The starting design is a 121-residue nanobody modelled against a NUDIX domain-containing protein from Dickeya. All structures and binding effects described here are computed, and none is measured.

Target sequence: MKSTTRAIRFVLPPNTIRNMTNGIFLPPLISCCIPLIRRDIVIRCACLVHYLNNQLLVVKPRNKNVWYLPGGKIDDGENIRSALIRELQEELNIQLREEDITYLRSVIGPSHDYFDDTLLHCFTTTAASLDIQPNNEIEQARYIAYGDVEVAPLVSAFIR

Starting nanobody: EVQLVESGGGTVQPGGSLRLSCEVSGTGLHIIIMGWDRQAPGKQRELVATIRISGITKYADSVKGRFAISRDKDKNTVYLEMNNLKPEDTAVYYCDVQYFDEEDIEEYRSWGQGTQVTVSS

Structure prediction before any mutation:
Amino acid sequence: MKSTTRAIRFVLPPNTIRNMTNGIFLPPLISCCIPLIRRDIVIRCACLVHYLNNQLLVVKPRNKNVWYLPGGKIDDGENIRSALIRELQEELNIQLREEDITYLRSVIGPSHDYFDDTLLHCFTTTAASLDIQPNNEIEQARYIAYGDVEVAPLVSAFIR
Amino acid sequence: EVQLVESGGGTVQPGGSLRLSCEVSGTGLHIIIMGWDRQAPGKQRELVATIRISGITKYADSVKGRFAISRDKDKNTVYLEMNNLKPEDTAVYYCDVQYFDEEDIEEYRSWGQGTQVTVSS
């Protein structure tokens, strides 16, 4: 019996691996017991780009003075779309399925909080509006125009 | 599918110079980091230098000040200028790229077949 699943069609070439780690969060115990693997690592994030009335949705974490796109770091081994869906639920109590999000583009640049650059995989949603209820570490969520608030370095490229 | 073609290897005397190049091609390919690894006989593969699409470079301590990495923004081509070569630089050098494939929404790391650099004393 032949399977035609997508997993079969994505067999990797011999000189290719999937990049499944940020590299910054190697557990201390693993670092002690395994020879250091020197790699050029960026901080991998999945983020939402969502507009309402031509204004961009951003969030302000508690104890921070700048605003970010909703989203966050992709956990080691985590699928990019799953990371975004998880972060949106955790931050804003938004329930989206993978079919509700569409890849927009990826950008790389300076991080506000880290020494290494940040790689943002950015997605849109087909939802016309979102029922946003900030949770835990998010102080506020807002729709903004250019200049309304100070944003993290990569966010300014998305303000209309 | 990504294709990587390295060139520029060869044999030089100590103190000599070589320039490696790597042309990267593929459809739906978004390059994030380009770079060079090397593997000497009997040794593990090690990072030599990287350049991010943003322009930020990183070097192994053993090559700082002697090697320079650069890229051609109009082509997906990365270069490694190797100066003041030493016998310990003898290795197979691999072009190594990290990229995003928009078709399956995944990040990958791929490398070439390698080019030999030999520094004979």

Numbering is sequential along each chain rather than by an antibody scheme. The binder's CDR3 lies against a target surface that includes Arg44, Ile80, Tyr103 and His121, then runs with framework Trp111 along target Asn15 to Asn19. In CDR1, Ile32 and Ile33 meet target Leu119 and Val42, respectively. In CDR2, Arg52 forms salt bridges with target Asp40, Asp116 and Asp117. Each step modifies the incumbent, the best design so far, and is compared with it.

## Step 1: Asp104

With Asp104Gly, the binder is predicted to bind much less readily. This CDR3 aspartate has no steady target contact, yet the variant cannot be placed confidently, so the contacts offer no explanation. Glycine may make the loop too flexible. The starting design remains the incumbent.

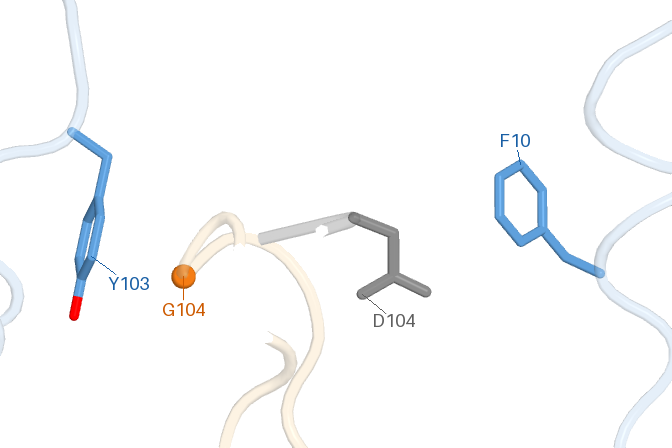
Asp104Gly near target Phe10 and Tyr103, with the old side chain gray, the new residue orange and target residues blue. In every panel, a dashed line is a polar contact in that particular model; the text follows the consensus of the predictions, so the two can differ.

## Step 2: Thr50, Ile56, Glu102 and Tyr108

Predicted binding with Thr50Arg/Ile56Tyr/Glu102Asp/Tyr108Ala worsens sharply. The first three residues only graze the target, whereas Tyr108 in CDR3 rests against target Leu12, Thr16 and Arg18. Alanine could hardly cover that surface, but no reliable pose emerges and the substitutions cannot be separated. The set is dropped.

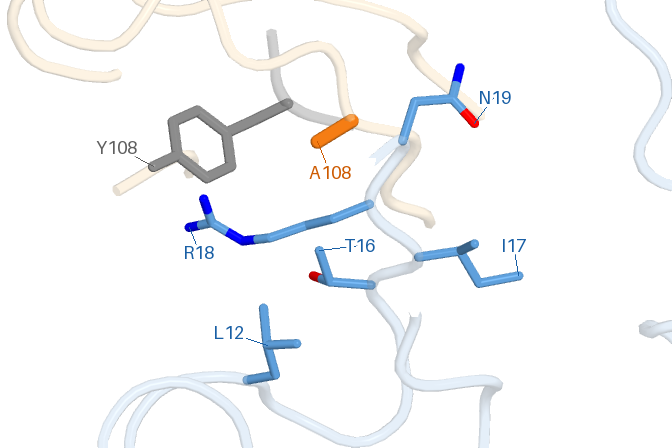
Tyr108Ala beside target Leu12 and Thr16 to Asn19.

## Step 3: Glu107

Glu107Phe probably brings a large loss in predicted affinity. The CDR3 glutamate forms a salt bridge with target Arg44 and hydrogen bonds with Asn19 and His121. Phenylalanine offers neither the charge nor the hydrogen-bonding groups, which may be why no convincing complex forms. Glu107 stays.

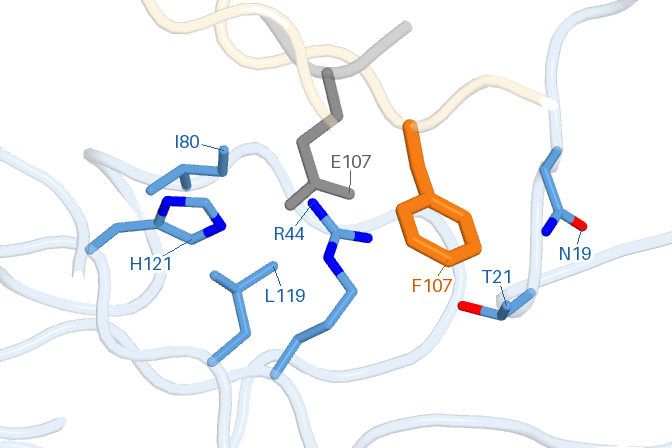
Glu107Phe among target Asn19, Arg44, Leu119 and His121.

## Step 4: Arg52, Phe100, Glu106 and Glu107

Taken together, Arg52Met/Phe100Asn/Glu106Thr/Glu107Ser appears to disfavor binding strongly in the model. The set removes the charges that pair Arg52 with the target's aspartates, Glu106 with target Arg18, and Glu107 with target Arg44. It also takes away the ring lying against target Ile80, Tyr103 and His121. Any of these losses could account for the uncertain pose, and nothing is kept.

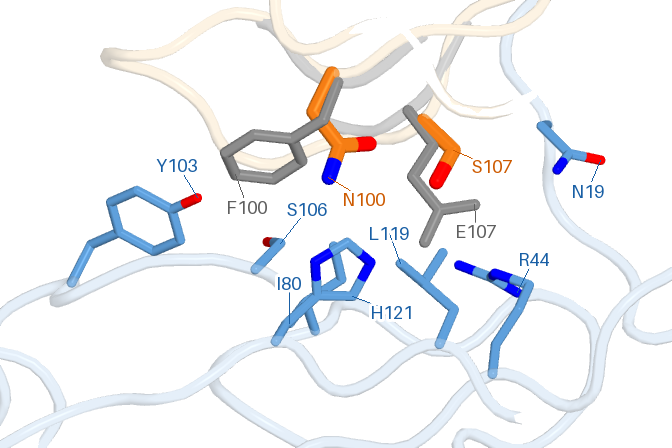
Glu107Ser and Phe100Asn near target Arg44, Ile80, Tyr103 and His121.

## Step 5: Glu107

Applied to this binder, Glu107Lys is predicted to be highly detrimental. No dependable pose is found. A positive side chain replaces the acidic partner of target Arg44, plausibly turning attraction into repulsion. The incumbent keeps its glutamate.

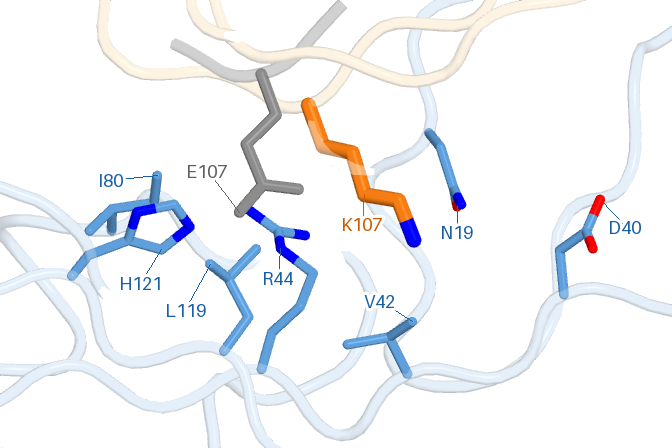
Glu107Lys near target Asn19, Asp40, Arg44 and His121.

## Step 6: Ser110

With Ser110Gln, the binder is expected to bind about as before. Glutamine preserves the hydrogen bond from this CDR3 position to target Thr16 and adds some packing there. Binder Lys58 also pairs with target Asp40, and Trp111 reaches target Pro35. The extra contacts bring no clear advantage, so serine stays.

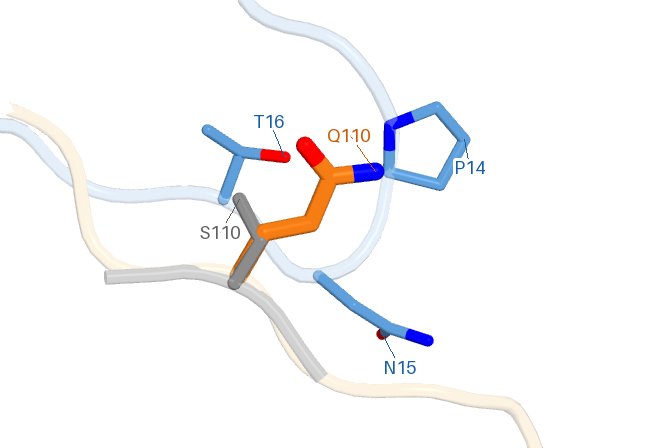
Ser110Gln beside target Pro14, Asn15 and Thr16.

## Step 7: Tyr108

Modelled binding with Tyr108Thr worsens greatly. Threonine hydrogen-bonds to target Arg18 but gives up the tyrosine's packing against Leu12, Thr16 and Arg18. New contacts elsewhere, including a salt bridge from binder Asp104 to target Arg18, do not compensate. A short, branched side chain may lack the reach for this surface, and it is not adopted.

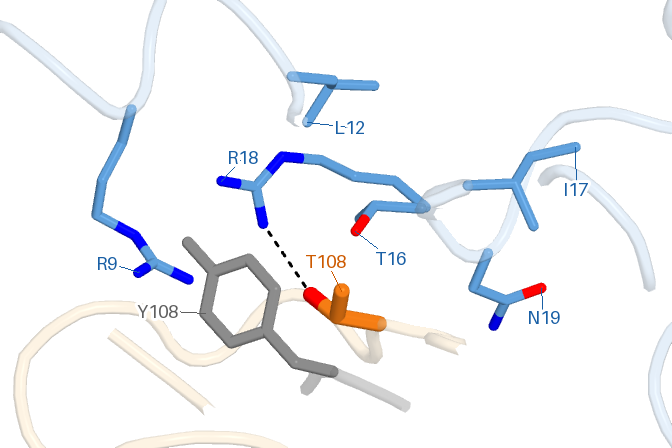
Tyr108Thr with target Leu12, Thr16 and Arg18.

## Step 8: Thr50

The prediction for Thr50Gln is a probable loss in affinity. The CDR2 threonine only brushes target Asp40, and glutamine finds no steady partner. Binder Arg109 is no longer close to the like-charged target Arg39, which should if anything help, so the contacts do not explain the loss. Thr50 stays.

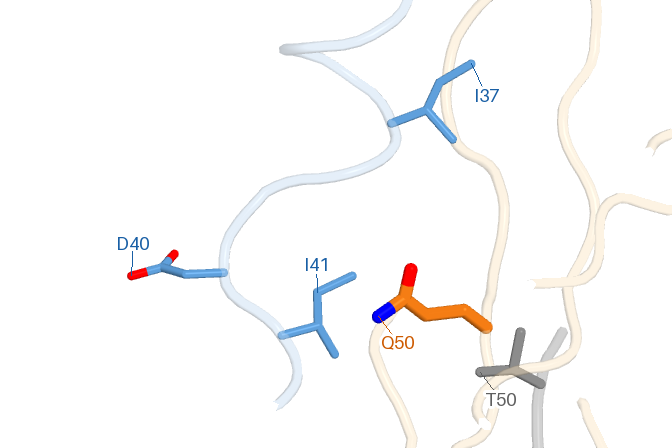
Thr50Gln near target Ile37, Asp40 and Ile41.

## Step 9: Ile53

Taken on its own, Ile53Ala appears to favor binding in the model. Isoleucine at this CDR2 position makes only glancing contact with target Ile108, while alanine settles against it as the pose shifts. Binder His30 gains packing and a hydrogen bond at target Ser106, and Ile32 reaches target Ile41. Arg52 loses target Asp117, and Phe100 loses target Tyr103.

The smaller side chain may let CDR1 and CDR2 sit closer to the target's strands. This variant becomes the incumbent.

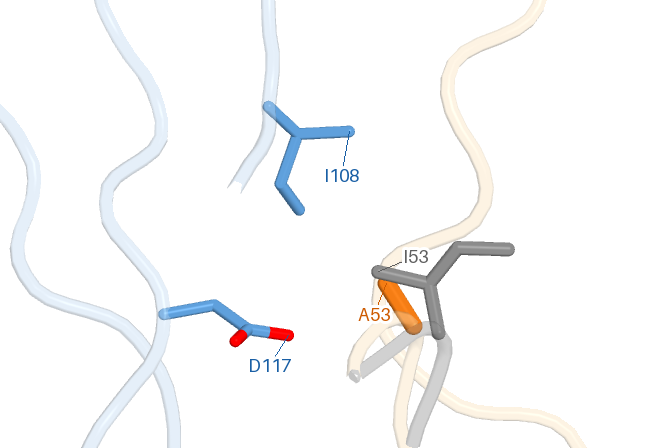
Ile53Ala with target Ile108 and Asp117.

## Step 10: Ser54, Ile56, Tyr99 and Arg109

Applied to the incumbent, Ser54Gly/Ile56Leu/Tyr99Trp/Arg109Lys is predicted to be detrimental. Glycine loses the serine's hydrogen bonds to target Asp117, while positions 56 and 99 remain marginal. Lys109 keeps the backbone pairing with target Ile17 but trades the arginine's contacts at Pro35 and Leu36 for Asn19 and Gly23. The pose shifts, and binder Ile32 leaves target Ile41 and Val42. No single cause can be assigned, and the set is dropped.

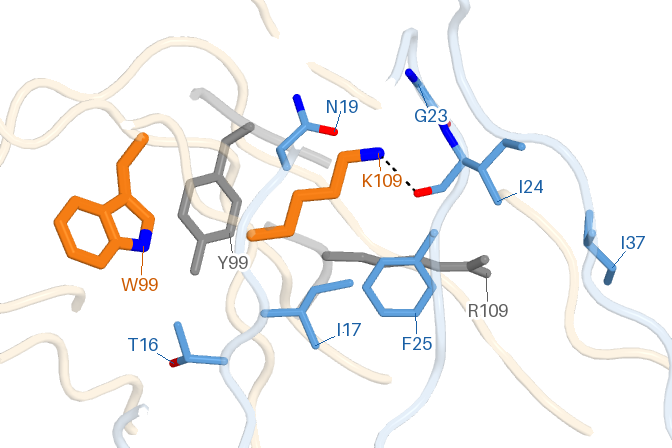
Arg109Lys and Tyr99Trp near target Thr16, Ile17, Asn19 and Gly23.

## Step 11: Ile32

With Ile32Asp, the binder is predicted to bind far less readily. The CDR1 isoleucine nestles among target Ile41, Val42 and Ile108, whereas aspartate meets only Leu119 in a shifted pose. Binder His30 and Ile33 also lose their contacts with target Ser106 and Ile41, respectively. A charged group is probably too costly to bury in this hydrophobic patch, and Ile32 stays.

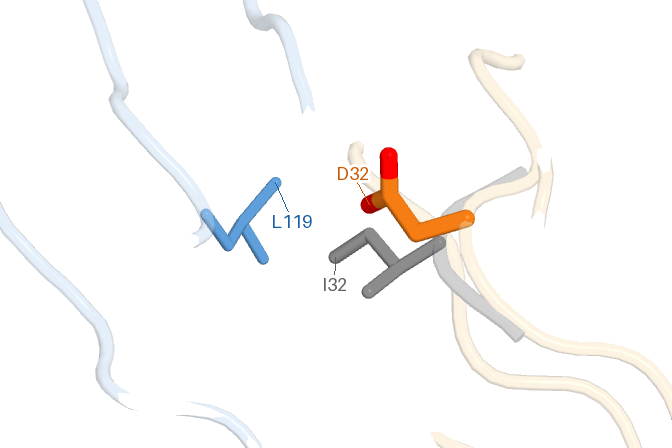
Ile32Asp beside target Leu119.

## Step 12: Tyr108

Predicted binding with Tyr108Lys improves. Lysine loses target Leu12 but still lies along Thr16 and Arg18, despite sharing the arginine's charge. Binder Asp104 gains a salt bridge to target Arg18, Glu102 a hydrogen bond to target Tyr103, and Phe100 contact with target Ile80. Trp111 loses some of its hold on target Asn15 and Thr16.

The Asp104 bridge also appears with threonine at 108, so it is unlikely to explain the gain alone. Side-chain length may matter more than an aromatic ring, though threonine was tested before Ile53Ala. Lys108 joins Ala53 in the incumbent.

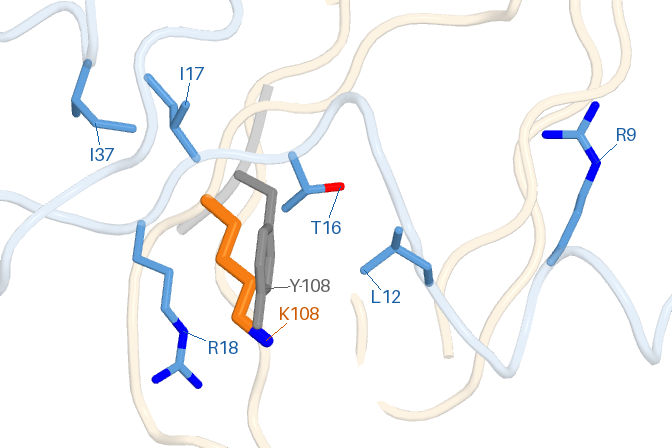
Tyr108Lys with target Leu12, Thr16 and Arg18.

## Step 13: Ile105

Ile105Leu probably makes no real difference to predicted affinity. Both isomers rest against target Tyr103, suggesting that this CDR3 position tolerates either shape. Binder Glu102 loses a hydrogen bond to the backbone of target Ser106 at no evident cost. The incumbent is unchanged.

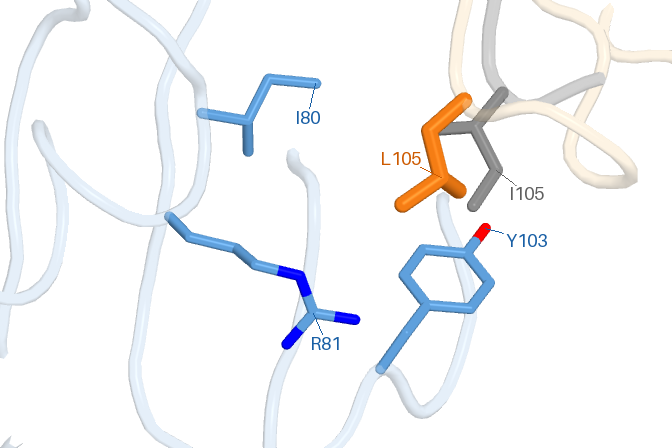
Ile105Leu near target Ile80, Arg81 and Tyr103.

## Step 14: His30, Ile56, Glu102 and Ile105

Taken together, His30Val/Ile56Arg/Glu102Pro/Ile105Leu appears to favor binding in the model. In CDR1, valine gives up the histidine's hydrogen bond but contacts both Ser106 and Ile108 of the target. In CDR2, Arg56 keeps contact with target Phe115, hydrogen-bonds to its backbone and forms a salt bridge with Asp116, a good match for that acidic loop.

Pro102 sheds the glutamate's hydrogen bonds but stays against target Tyr103 and may stiffen CDR3. Binder Leu105 touches that ring too, and Phe100 regains it. Ile105Leu alone was predicted to be neutral, so the gain probably involves the other three, in unknown shares. All four enter the incumbent.

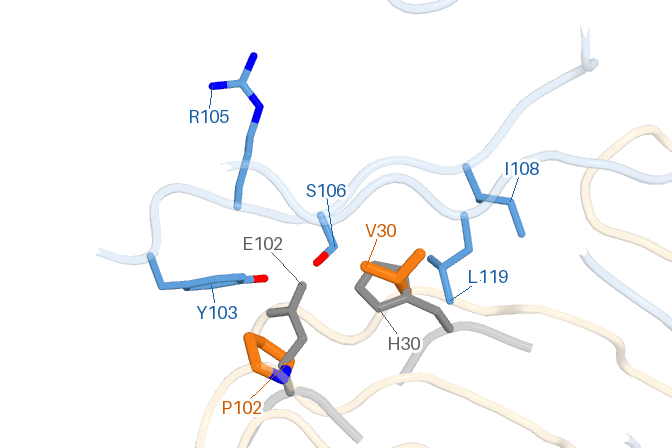
His30Val and Glu102Pro with target Tyr103, Ser106 and Ile108.

## Step 15: Arg56, Asp96, Leu105 and Arg109

Applied to this binder, Arg56Leu/Asp96Glu/Leu105Gln/Arg109Glu is predicted to be detrimental. Leu56 still touches target Phe115 but loses the hydrogen bond and the Asp116 salt bridge. In CDR3, Glu96 exchanges the aspartate's bridge to target Arg38 for contacts with Pro35 to Ile37, and Gln105 stays on target Tyr103. Glu109 escapes the like charge of target Arg38 and pairs with Arg6 as the pose shifts. The lost bridges may outweigh the new one, and the set is dropped.

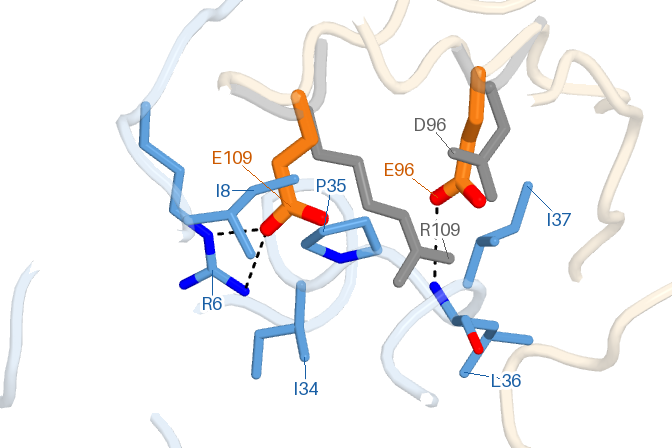
Arg109Glu and Asp96Glu near target Arg6, Ile8 and Pro35 to Ile37.

## Step 16: Thr50, Gln98, Phe100 and Glu107

With Thr50Tyr/Gln98Glu/Phe100Tyr/Glu107Ala, the binder is expected to bind much less readily. Tyr50 gains a hydrogen bond to target Asp40, but Glu98 loses the glutamine's hold on target Ile37 and Arg38. Tyr100 leaves target Ile80, Tyr103 and Ser106 and hydrogen-bonds to Arg44, with which Ala107 cannot form a salt bridge. The pose moves, drawing binder Ile32 off target Ile41, Val42 and Leu119. These effects cannot be untangled, and nothing is kept.

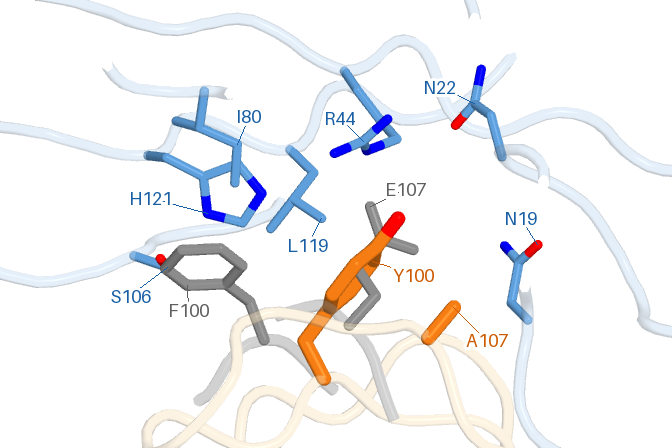
Phe100Tyr and Glu107Ala with target Asn19, Arg44, Leu119 and His121.

## Step 17: Ser54

Modelled binding with Ser54Asn holds. Asparagine keeps the backbone hydrogen bond to target Asp117 and replaces the serine's side-chain bond with packing. Either small polar residue seems to suit this loop, and serine stays.

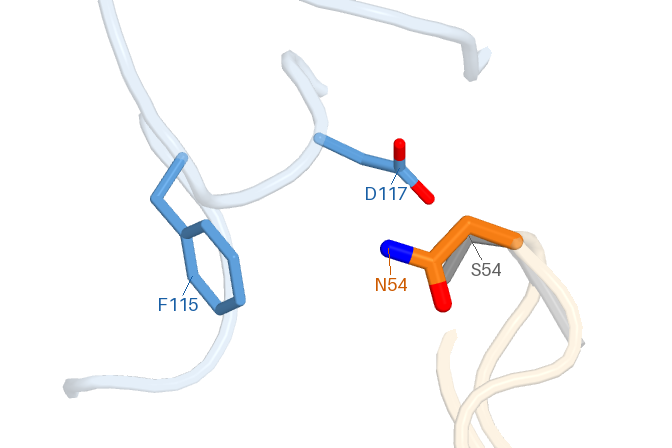
Ser54Asn beside target Phe115 and Asp117.

## Step 18: Glu107

For Glu107Leu, the prediction is a probable loss in affinity. Leucine cannot form the salt bridge with target Arg44 and only skims that residue, Ile37, Arg39 and Leu119. The pose shifts, bringing binder Val30 and Phe100 onto target Leu119 while Phe100 loses target Tyr103. Hydrophobic bulk seems a poor replacement for the charge pair, so Glu107 stays.

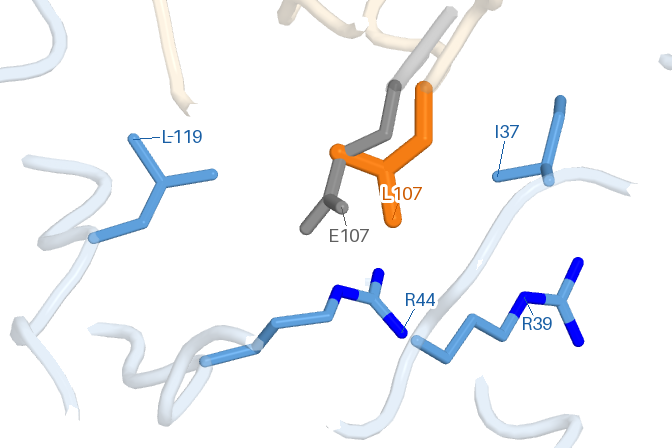
Glu107Leu with target Ile37, Arg39, Arg44 and Leu119.

## The resulting design

The best design overall comes from step 14 and carries His30Val/Ile53Ala/Ile56Arg/Glu102Pro/Ile105Leu/Tyr108Lys. It has a confidently modelled interface and is predicted to bind far better than the starting design.

Final nanobody: EVQLVESGGGTVQPGGSLRLSCEVSGTGLVIIIMGWDRQAPGKQRELVATIRASGRTKYADSVKGRFAISRDKDKNTVYLEMNNLKPEDTAVYYCDVQYFDPEDLEEKRSWGQGTQVTVSS

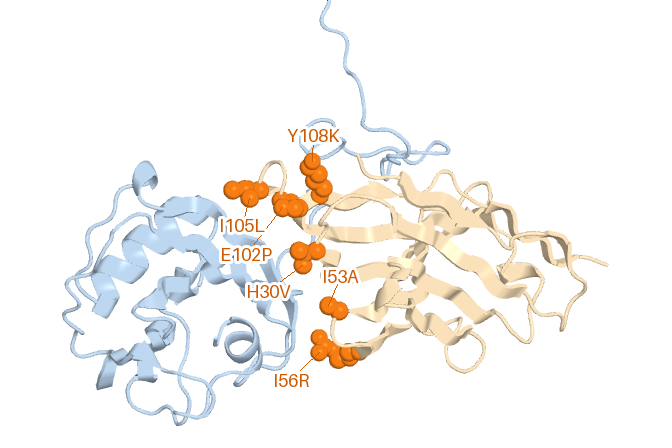
The final complex, with the target pale blue, the binder pale orange and side chains that differ from the start as orange spheres.

## What this target wants

The predictions favor nonpolar side chains over the target's strands and the adjoining loop. Binder Ile32 sits among target Ile41, Val42, Ile108 and Leu119, with Val30 and a small Ala53 also against Ile108. Phe100, Pro102 and either leucine or isoleucine at 105 gather around target Tyr103.

Around this packing, they favor complementary charges. Binder Glu107 opposite target Arg44 is the best supported, since every variant that replaces it is predicted to bind worse. Binder Arg52 and Arg56 pair with target Asp116, serine or asparagine at 54 meets target Asp117, and Asp96 and Gln98 engage target Arg38. Of these, only position 54 is tested alone. A long side chain also seems preferred at 108, although Lys108 is not among the final model's contacts.

The predictions argue against a negative charge at binder position 32, a hydrophobic or positive residue at 107, and threonine at 108. They also disfavor glycine at 104 and glutamine at 50, although the original residues there make little contact with the target.